# Mutations in a minibinder against primosomal replication protein N

The surface that the binder covers on primosomal replication protein N, from Burkholderiales, is built around an exposed strand and the turn that follows it. Neighboring strands, a short helix and a basic loop complete a site that offers backbone hydrogen bonds, nonpolar patches and several arginines. None of the binders described here has been made or assayed, and all structures and effects on binding are computed.

Target sequence: MPAEASVNELTLSARWVERAALRYTPAGLPALDLTLEHCGEAVEAGKPRKVEMRIRAVAIGPLAQQLLGLPSESPALWSGFLAAARNGKGVVFHITGVSPAASPTST

Starting binder, 93 residues: SNSNYSEEPVDNLDVKKISVLDKNGKEIEYSIKGIVSAKRLFELAKKYGKKYFKDGKPVLRVYTTDGRTYDVYLLKKDDTPDEEPGIIIELQQ

Co-folded model of the target and the binder:
Amino acid sequence: MPAEASVNELTLSARWVERAALRYTPAGLPALDLTLEHCGEAVEAGKPRKVEMRIRAVAIGPLAQQLLGLPSESPALWSGFLAAARNGKGVVFHITGVSPAASPTST
Amino acid sequence: SNSNYSEEPVDNLDVKKISVLDKNGKEIEYSIKGIVSAKRLFELAKKYGKKYFKDGKPVLRVYTTDGRTYDVYLLKKDDTPDEEPGIIIELQQ
């Protein structure tokens, strides 16, 4: 069926600023909880707006293991989807991919 | 990418012995051996951790055939941002 009619995708330039210990889900998959920090500028109603914010994120599966090697504060391009946070208070960014944004500094 | 990669993910352990830890950290109930997955460790932690759970304390101790020891901590759904329960498997040595 057409999964394309339901879009839930986020791409965010950010760095991780907090990281929990690696945990394992009930299915036995590794999971890594992160806090991502975005600092940038957007255009809203034709006007530039400075944006600084933090968002909670989780990576599950082989990506969680991969992210253990990512240095703190390395800027990257994070992709994934959003889902409800615990107790329904806000959202969690479920990370499905990461590209180092400036890692070789020549993009 | 560098020296910050201090913990290795644990997919399967070749287990010599698993002990359940009571509220005082005393080892009780052991007899499981062989290849044990993180999924199986979660099931064991859930089964026995409900009885002896104390926040911040391990619920299982795993001894591997290569001489390593791991402590297993139970995480309840309220302990994770995505409301997924789980475990932490921490190498002691």

In the starting model, the binder's sixth strand (residues 86 to 89) runs along target Ala21 to Tyr24. The binder's first helix covers target Tyr24 and Pro26 to Gly28, while its N-terminal loop reaches target Gln65 and Leu68. The loop leading into the sixth strand meets target Arg23, Asp33, Arg86 and Asn87, among others. Each step mutates one binder residue in the best design so far and is judged against that design.

## Step 1: p.Phe42Gln

The mutation p.Phe42Gln, in the binder's first helix, is predicted to be damaging. Phe42 rests against target Pro26, whereas the glutamine variant cannot be placed reliably on the target. Aromatic rings stack well against proline, and a flexible, polar amide is probably a poor substitute. Phe42 stays.

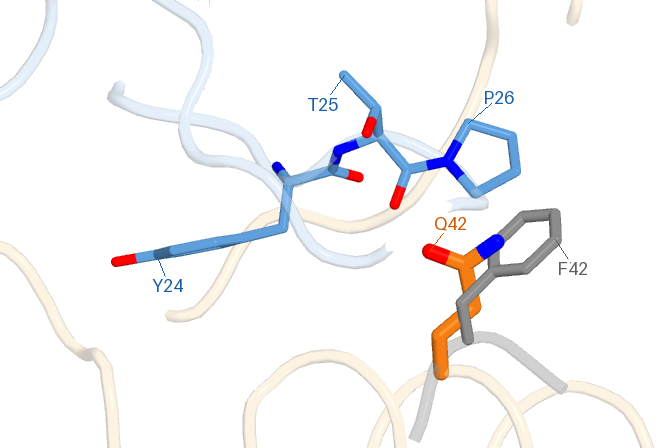
Close-up of p.Phe42Gln near target Tyr24, Thr25 and Pro26, with the old side chain in gray, the new one in orange and target residues in blue. Here and below, any dashes link polar atoms that lie close in one sampled model; the text goes by what most predictions agree on, which may be fewer bonds.

## Step 2: p.Glu7Tyr

In the N-terminal loop, p.Glu7Tyr is predicted to be tolerated. Glu7 only grazes target Leu22 and Leu68, while tyrosine lies against Leu68 and hydrogen bonds to its backbone. The closer fit brings no clear gain, and the mutation is not kept.

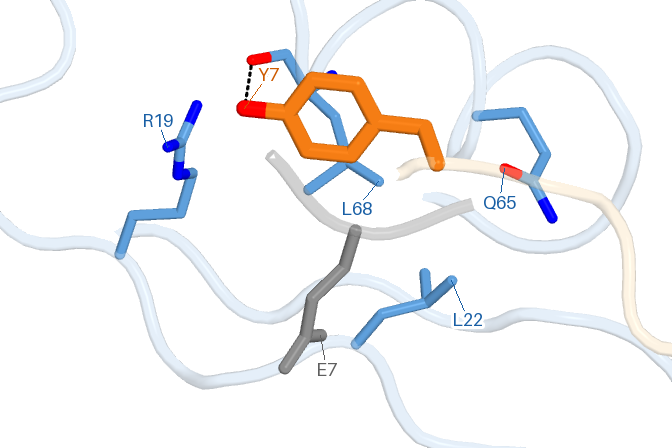
The p.Glu7Tyr site with target Arg19, Leu22, Gln65 and Leu68.

## Step 3: p.Ile87Tyr

The p.Ile87Tyr variant, altered in the sixth strand, underperforms by a wide margin in silico. Ile87 pairs with target Tyr24 through a hydrogen bond between their backbones, and with tyrosine no dependable binding arrangement emerges. Tyrosine has the same backbone groups, so the likely cause is indirect: its bulky ring may disturb the packing that holds the strand in place. Ile87 is retained.

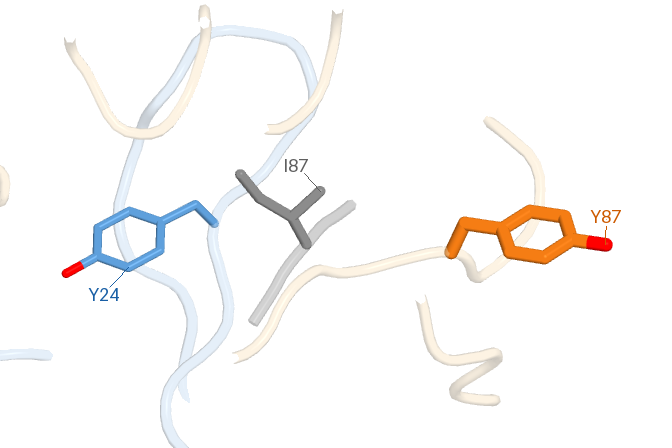
The p.Ile87Tyr variant, overlaid on the earlier design's pose, beside target Tyr24.

## Step 4: p.Ser1Tyr

At the binder's N-terminus, p.Ser1Tyr is computed to be neutral. Neither serine nor tyrosine makes lasting contact with the target, so the added ring apparently has nothing to bind. The starting design remains the best so far.

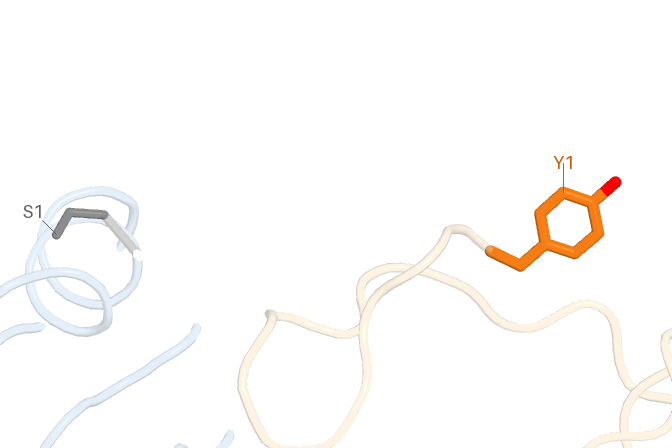
The p.Ser1Tyr site, with the old binder overlaid on the new pose and no target residue near enough to draw.

## Step 5: p.Ile87Glu

Within the sixth strand, p.Ile87Glu is predicted to be severely damaging and is discarded. The pairing of Ile87 with target Tyr24 again gives way to a complex that cannot be modelled reliably. Since a charged side chain fares as poorly as a large aromatic one, the position seems to need isoleucine's compact, nonpolar shape, whose β-branching also favors a strand.

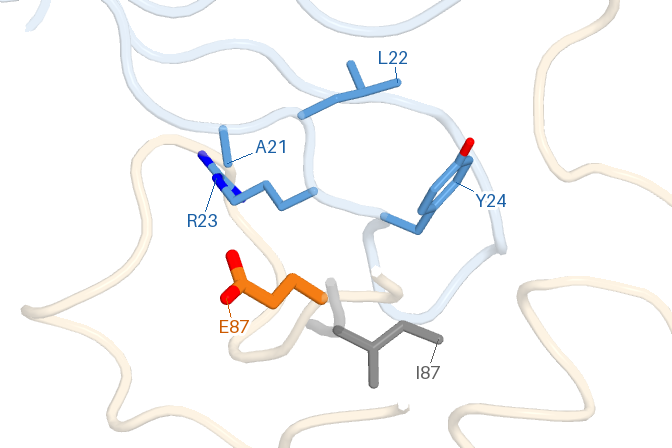
The p.Ile87Glu variant, overlaid on the earlier design's pose, with target Ala21 to Tyr24.

## Step 6: p.Val10Gln

The N-terminal loop mutation p.Val10Gln is predicted to be tolerated. The backbone of Val10 hydrogen bonds to target Tyr24, which glutamine merely brushes, and binder Pro9 also loses contact with target Gln65. These contacts appear to contribute little, though with nothing gained, Val10 stays.

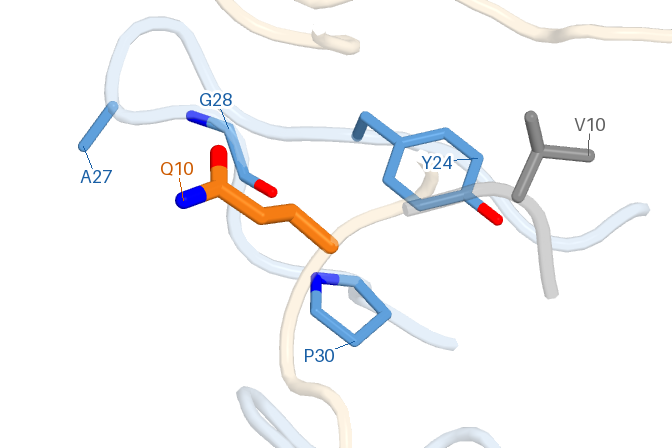
The p.Val10Gln site with target Tyr24, Ala27, Gly28 and Pro30, the old binder overlaid on the new pose.

## Step 7: p.Glu83Gly

In the loop before the sixth strand, p.Glu83Gly is computed to be strongly favorable. Glu83 lies against target Arg86 and hydrogen bonds to the backbone of target Asn87, while glycine keeps only a slight touch with either. Next door, however, binder Asp82 gains a backbone-to-backbone hydrogen bond with target Arg86. Glycine can adopt conformations that other residues disfavor, and this freedom plausibly lets the two loops meet more closely. The variant becomes the best design so far.

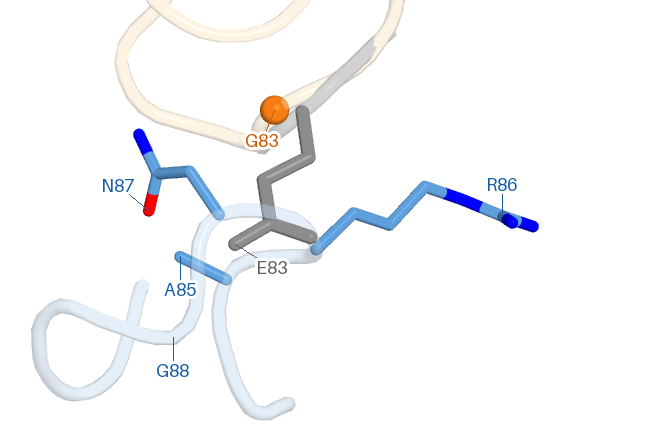
The p.Glu83Gly site facing target Ala85, Arg86, Asn87 and Gly88.

## Step 8: p.Glu7Gln

The computed effect of p.Glu7Gln, in the N-terminal loop, is neutral. In the model of the Gly83 design, Glu7 forms a salt bridge with target Arg19; glutamine instead hydrogen bonds to the backbone of target Leu22. Either the interactions offset each other or neither matters much. Glu7 remains.

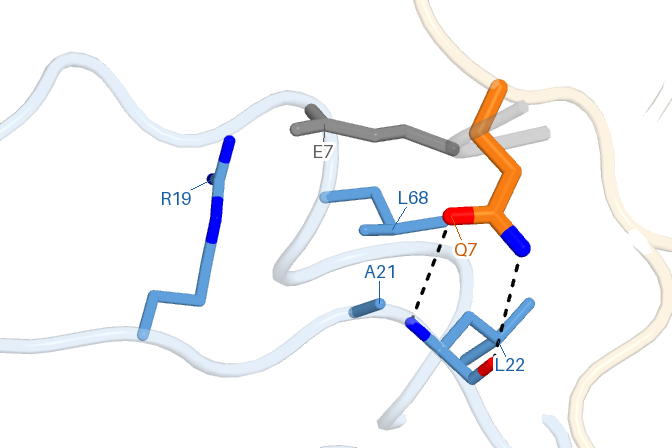
The p.Glu7Gln site with target Arg19, Ala21, Leu22 and Leu68.

## Step 9: p.Glu84Pro

Immediately after Gly83, p.Glu84Pro is predicted to be highly damaging and is not adopted. Glu84 lies against target Pro26 and Arg86, whereas proline contacts target Thr25 and Pro26. New hydrogen bonds run from the backbone of binder residues 84 and 85 to target Arg23, and between the backbones of binder Pro81 and target Arg86.

Against these gains, binder Asp82 loses its salt bridge with target Arg23, binder Pro81 leaves target Asp33, and binder Ala38 leaves target Gly28. A rigid proline probably forces the loop into a shape whose new bonds cannot repay those losses.

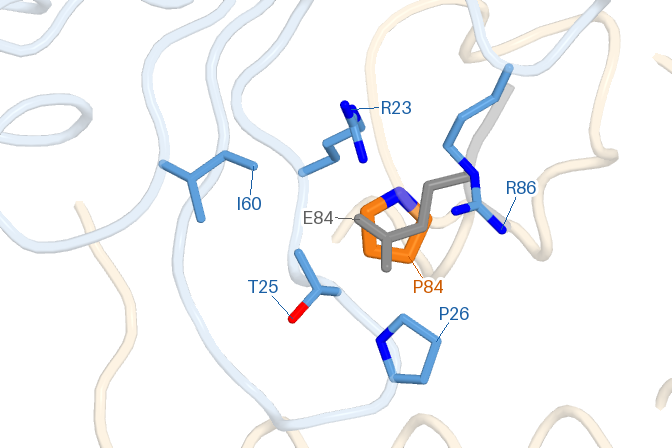
The p.Glu84Pro site with target Arg23, Thr25, Pro26, Ile60 and Arg86.

## Step 10: p.Thr80Ile

Earlier in that loop, p.Thr80Ile is computed to be strongly unfavorable. Both side chains lie against target Arg23, and the only contact lost is that of binder Pro85 with target Pro26, which hardly explains so large an effect. Threonine's hydroxyl may suit the charged surroundings or steady the loop in a way that isoleucine cannot. Thr80 is kept.

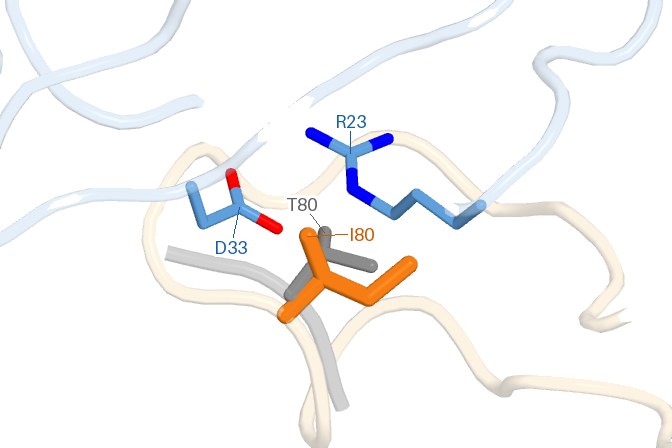
The p.Thr80Ile site beside target Arg23 and Asp33.

## Step 11: p.Ser1Gln

The N-terminal mutation p.Ser1Gln is predicted to be tolerated, without earning a place in the design. Residue 1 still has no persistent partner on the target. Binder Tyr5 picks up a contact with target Gly69, which may simply reflect a mobile tail.

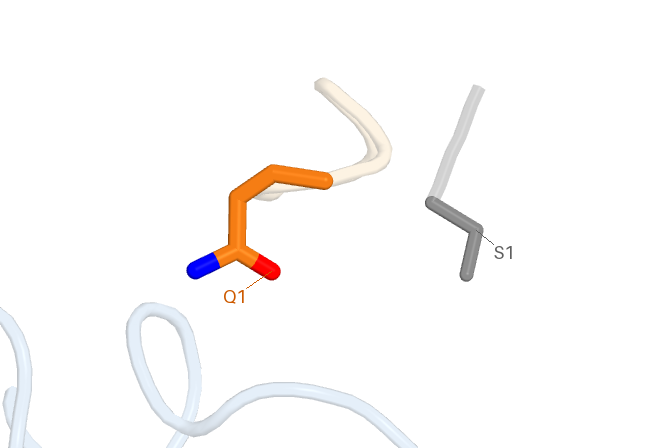
The p.Ser1Gln site, with the old binder overlaid on the new pose and no target residue within drawing range.

## Step 12: p.Gly86Ser

With p.Gly86Ser at the start of the sixth strand, the binder outperforms the best design so far in silico. Gly86 only skims target Tyr24, whereas serine both rests against target Arg23 and hydrogen bonds to it. A small hydroxyl side chain seems able to engage the arginine without crowding it. Binder Pro85 loses contact with target Pro26 here too, suggesting that this loss alone does not explain step 10. Ser86 is carried forward alongside Gly83.

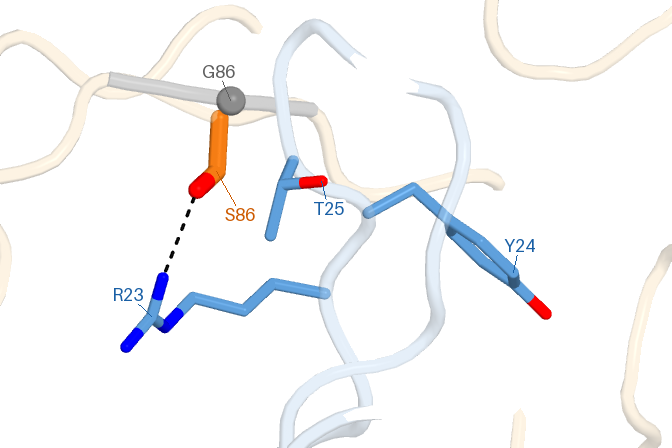
The p.Gly86Ser site with target Arg23, Tyr24 and Thr25.

## Step 13: p.Pro9Phe

In the N-terminal loop, p.Pro9Phe is computed to be neutral. Pro9 contacts target Gln65, and phenylalanine keeps that contact while extending to target Tyr24 and Pro30. Freeing the loop from proline's constraint may cancel the benefit of the extra packing, and Pro9 stays.

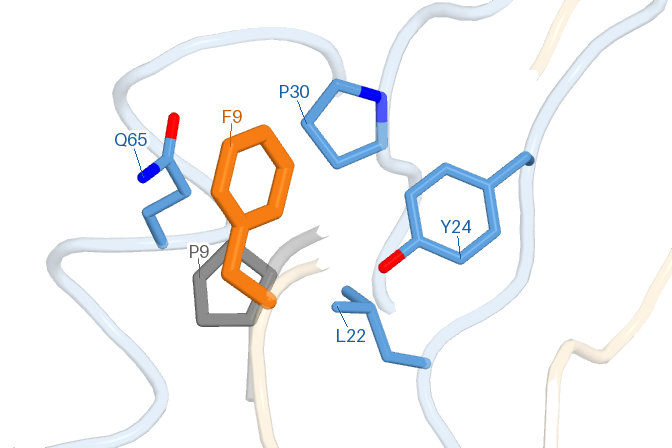
The p.Pro9Phe site with target Leu22, Tyr24, Pro30 and Gln65.

## Step 14: p.Ile89Met

Further along the sixth strand, p.Ile89Met underperforms in silico. Both residues sit against target Tyr24, but the preceding loop shifts. The backbones of binder Lys77 and Thr80 lose their hydrogen bonds to target Asn87, and the bond to the backbone of target Arg86 passes from binder Asp82 to Pro81. Binder Pro81 and Asp82 also gain contacts with target Val92 and Val58, respectively. Flexible, unbranched methionine may hold the strand less firmly, although the link to the loop is uncertain. Ile89 is retained.

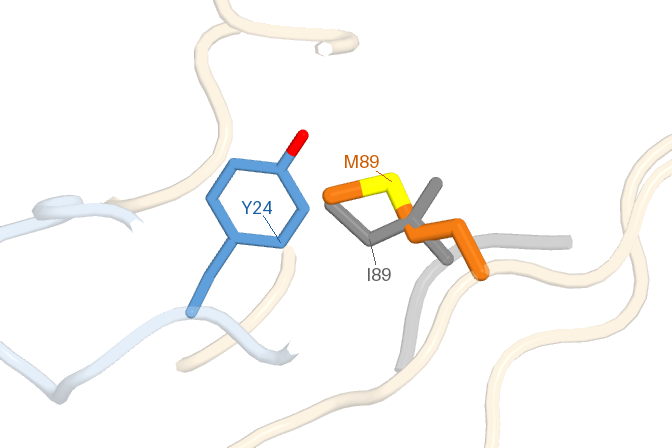
The p.Ile89Met site beside target Tyr24.

## Step 15: p.Ser86Val

At the start of the sixth strand, p.Ser86Val is predicted to be severely damaging. Ser86 nestles against target Arg23 and hydrogen bonds to it, while the valine variant has no trustworthy modelled position on the target. Glycine also lacks a hydroxyl yet supports a modelled complex, so valine's branched bulk is probably a problem in itself. Ser86 stays.

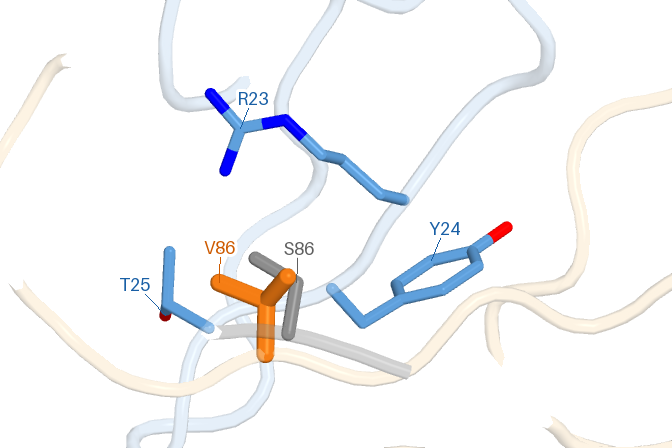
The p.Ser86Val site with target Arg23, Tyr24 and Thr25.

## Step 16: p.Lys46Asn

The first-helix mutation p.Lys46Asn is predicted to be tolerated. Neither residue engages the target consistently, which likely explains why removing the positive charge matters so little. The design is left unchanged.

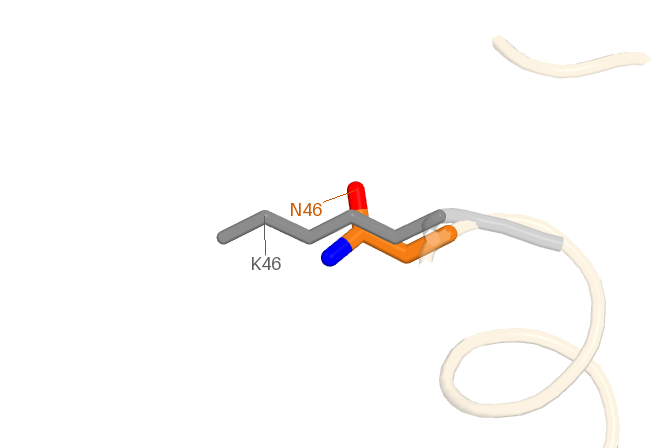
The p.Lys46Asn site, with no target residue close enough to show.

## Step 17: p.Asp11His

In silico, the N-terminal loop variant p.Asp11His performs about as well as the best design so far. Asp11 is at the limit of contact with target Gln65, and histidine forms a hydrogen bond to it. Such a peripheral bond may do little more than replace one with water, and the mutation is not kept.

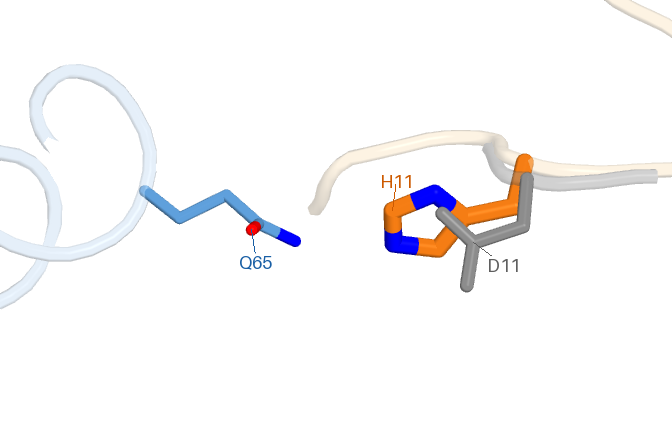
The p.Asp11His site beside target Gln65.

## Step 18: p.Glu7Arg

Reversing a charge in the N-terminal loop with p.Glu7Arg is computed to be neutral. Glu7 here grazes target Leu22 and Leu68, and arginine is similarly loose against target Gln65 and Leu68. A salt bridge appears between binder Glu84 and target Arg86 without a clear benefit. Position 7 seems indifferent to charge, and it remains glutamate.

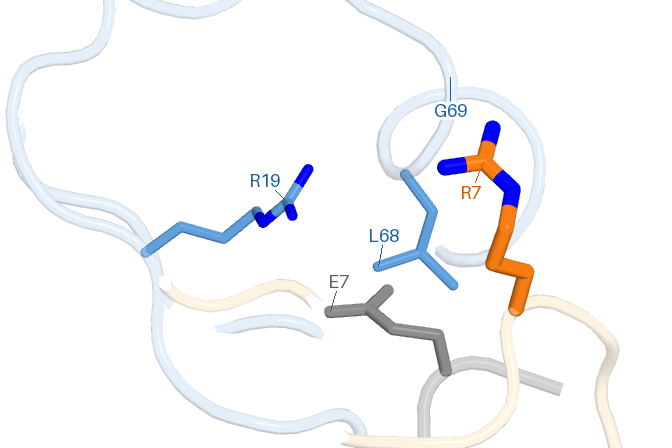
The p.Glu7Arg site with target Arg19, Leu68 and Gly69.

## Step 19: p.Glu8Asp

In the same loop, p.Glu8Asp is predicted to be tolerated. Glu8 scarcely reaches target Tyr24, and the shorter aspartate has no stable target contact. There is apparently little to lose here, and the mutation is not adopted.

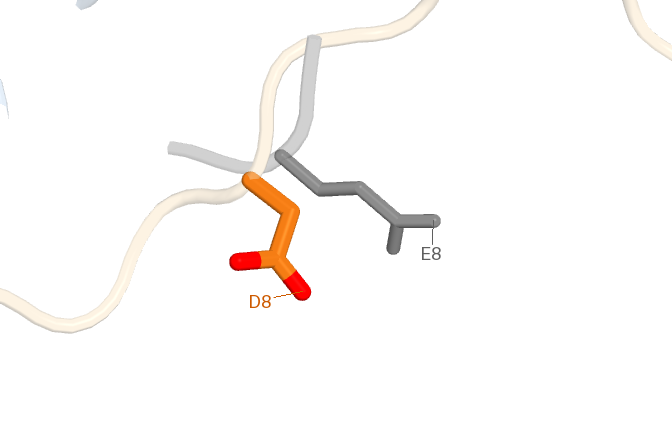
The p.Glu8Asp site, with no target residue near enough to draw.

## The p.Glu83Gly/p.Gly86Ser design

The best design overall is p.Glu83Gly/p.Gly86Ser. It far outperforms the starting binder in silico, and its interface is modelled with confidence.

Final sequence: SNSNYSEEPVDNLDVKKISVLDKNGKEIEYSIKGIVSAKRLFELAKKYGKKYFKDGKPVLRVYTTDGRTYDVYLLKKDDTPDGEPSIIIELQQ

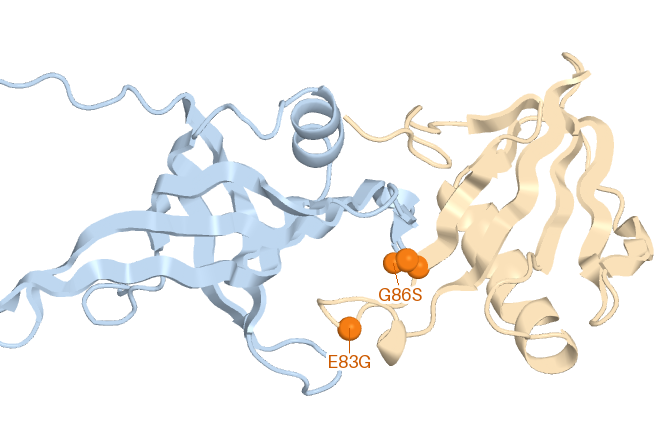
The whole final complex, with the target in pale blue, the binder in pale orange and the side chains that differ from the start as orange spheres.

## What the target asks of a binder

The predictions favor a binder organized around target Arg23 to Pro26. Binder Ile87 pairs with the backbone of target Tyr24, binder Ile89 lies against that tyrosine, and binder Phe42 covers target Pro26. Branched, nonpolar side chains are preferred at 87 and 89, and an aromatic ring at 42. The computed results argue against tyrosine or glutamate at 87, methionine at 89 and glutamine at 42.

Around target Arg23, the models favor small polar residues, with threonine at binder position 80 and serine at 86. They also retain the salt bridge from binder Asp82, although that residue is never mutated. Isoleucine at 80 and valine at 86 are best avoided. The connecting loop appears to need freedom to bring its backbone against target Arg86 and Asn87, so glycine is favored at binder position 83 and proline disfavored at 84.

Binder positions 1, 7 to 11 and 46 accept the mutations tried with little predicted effect, even where contacts are added. The predictions instead reward a close fit between the target and the binder's sixth strand and preceding loop.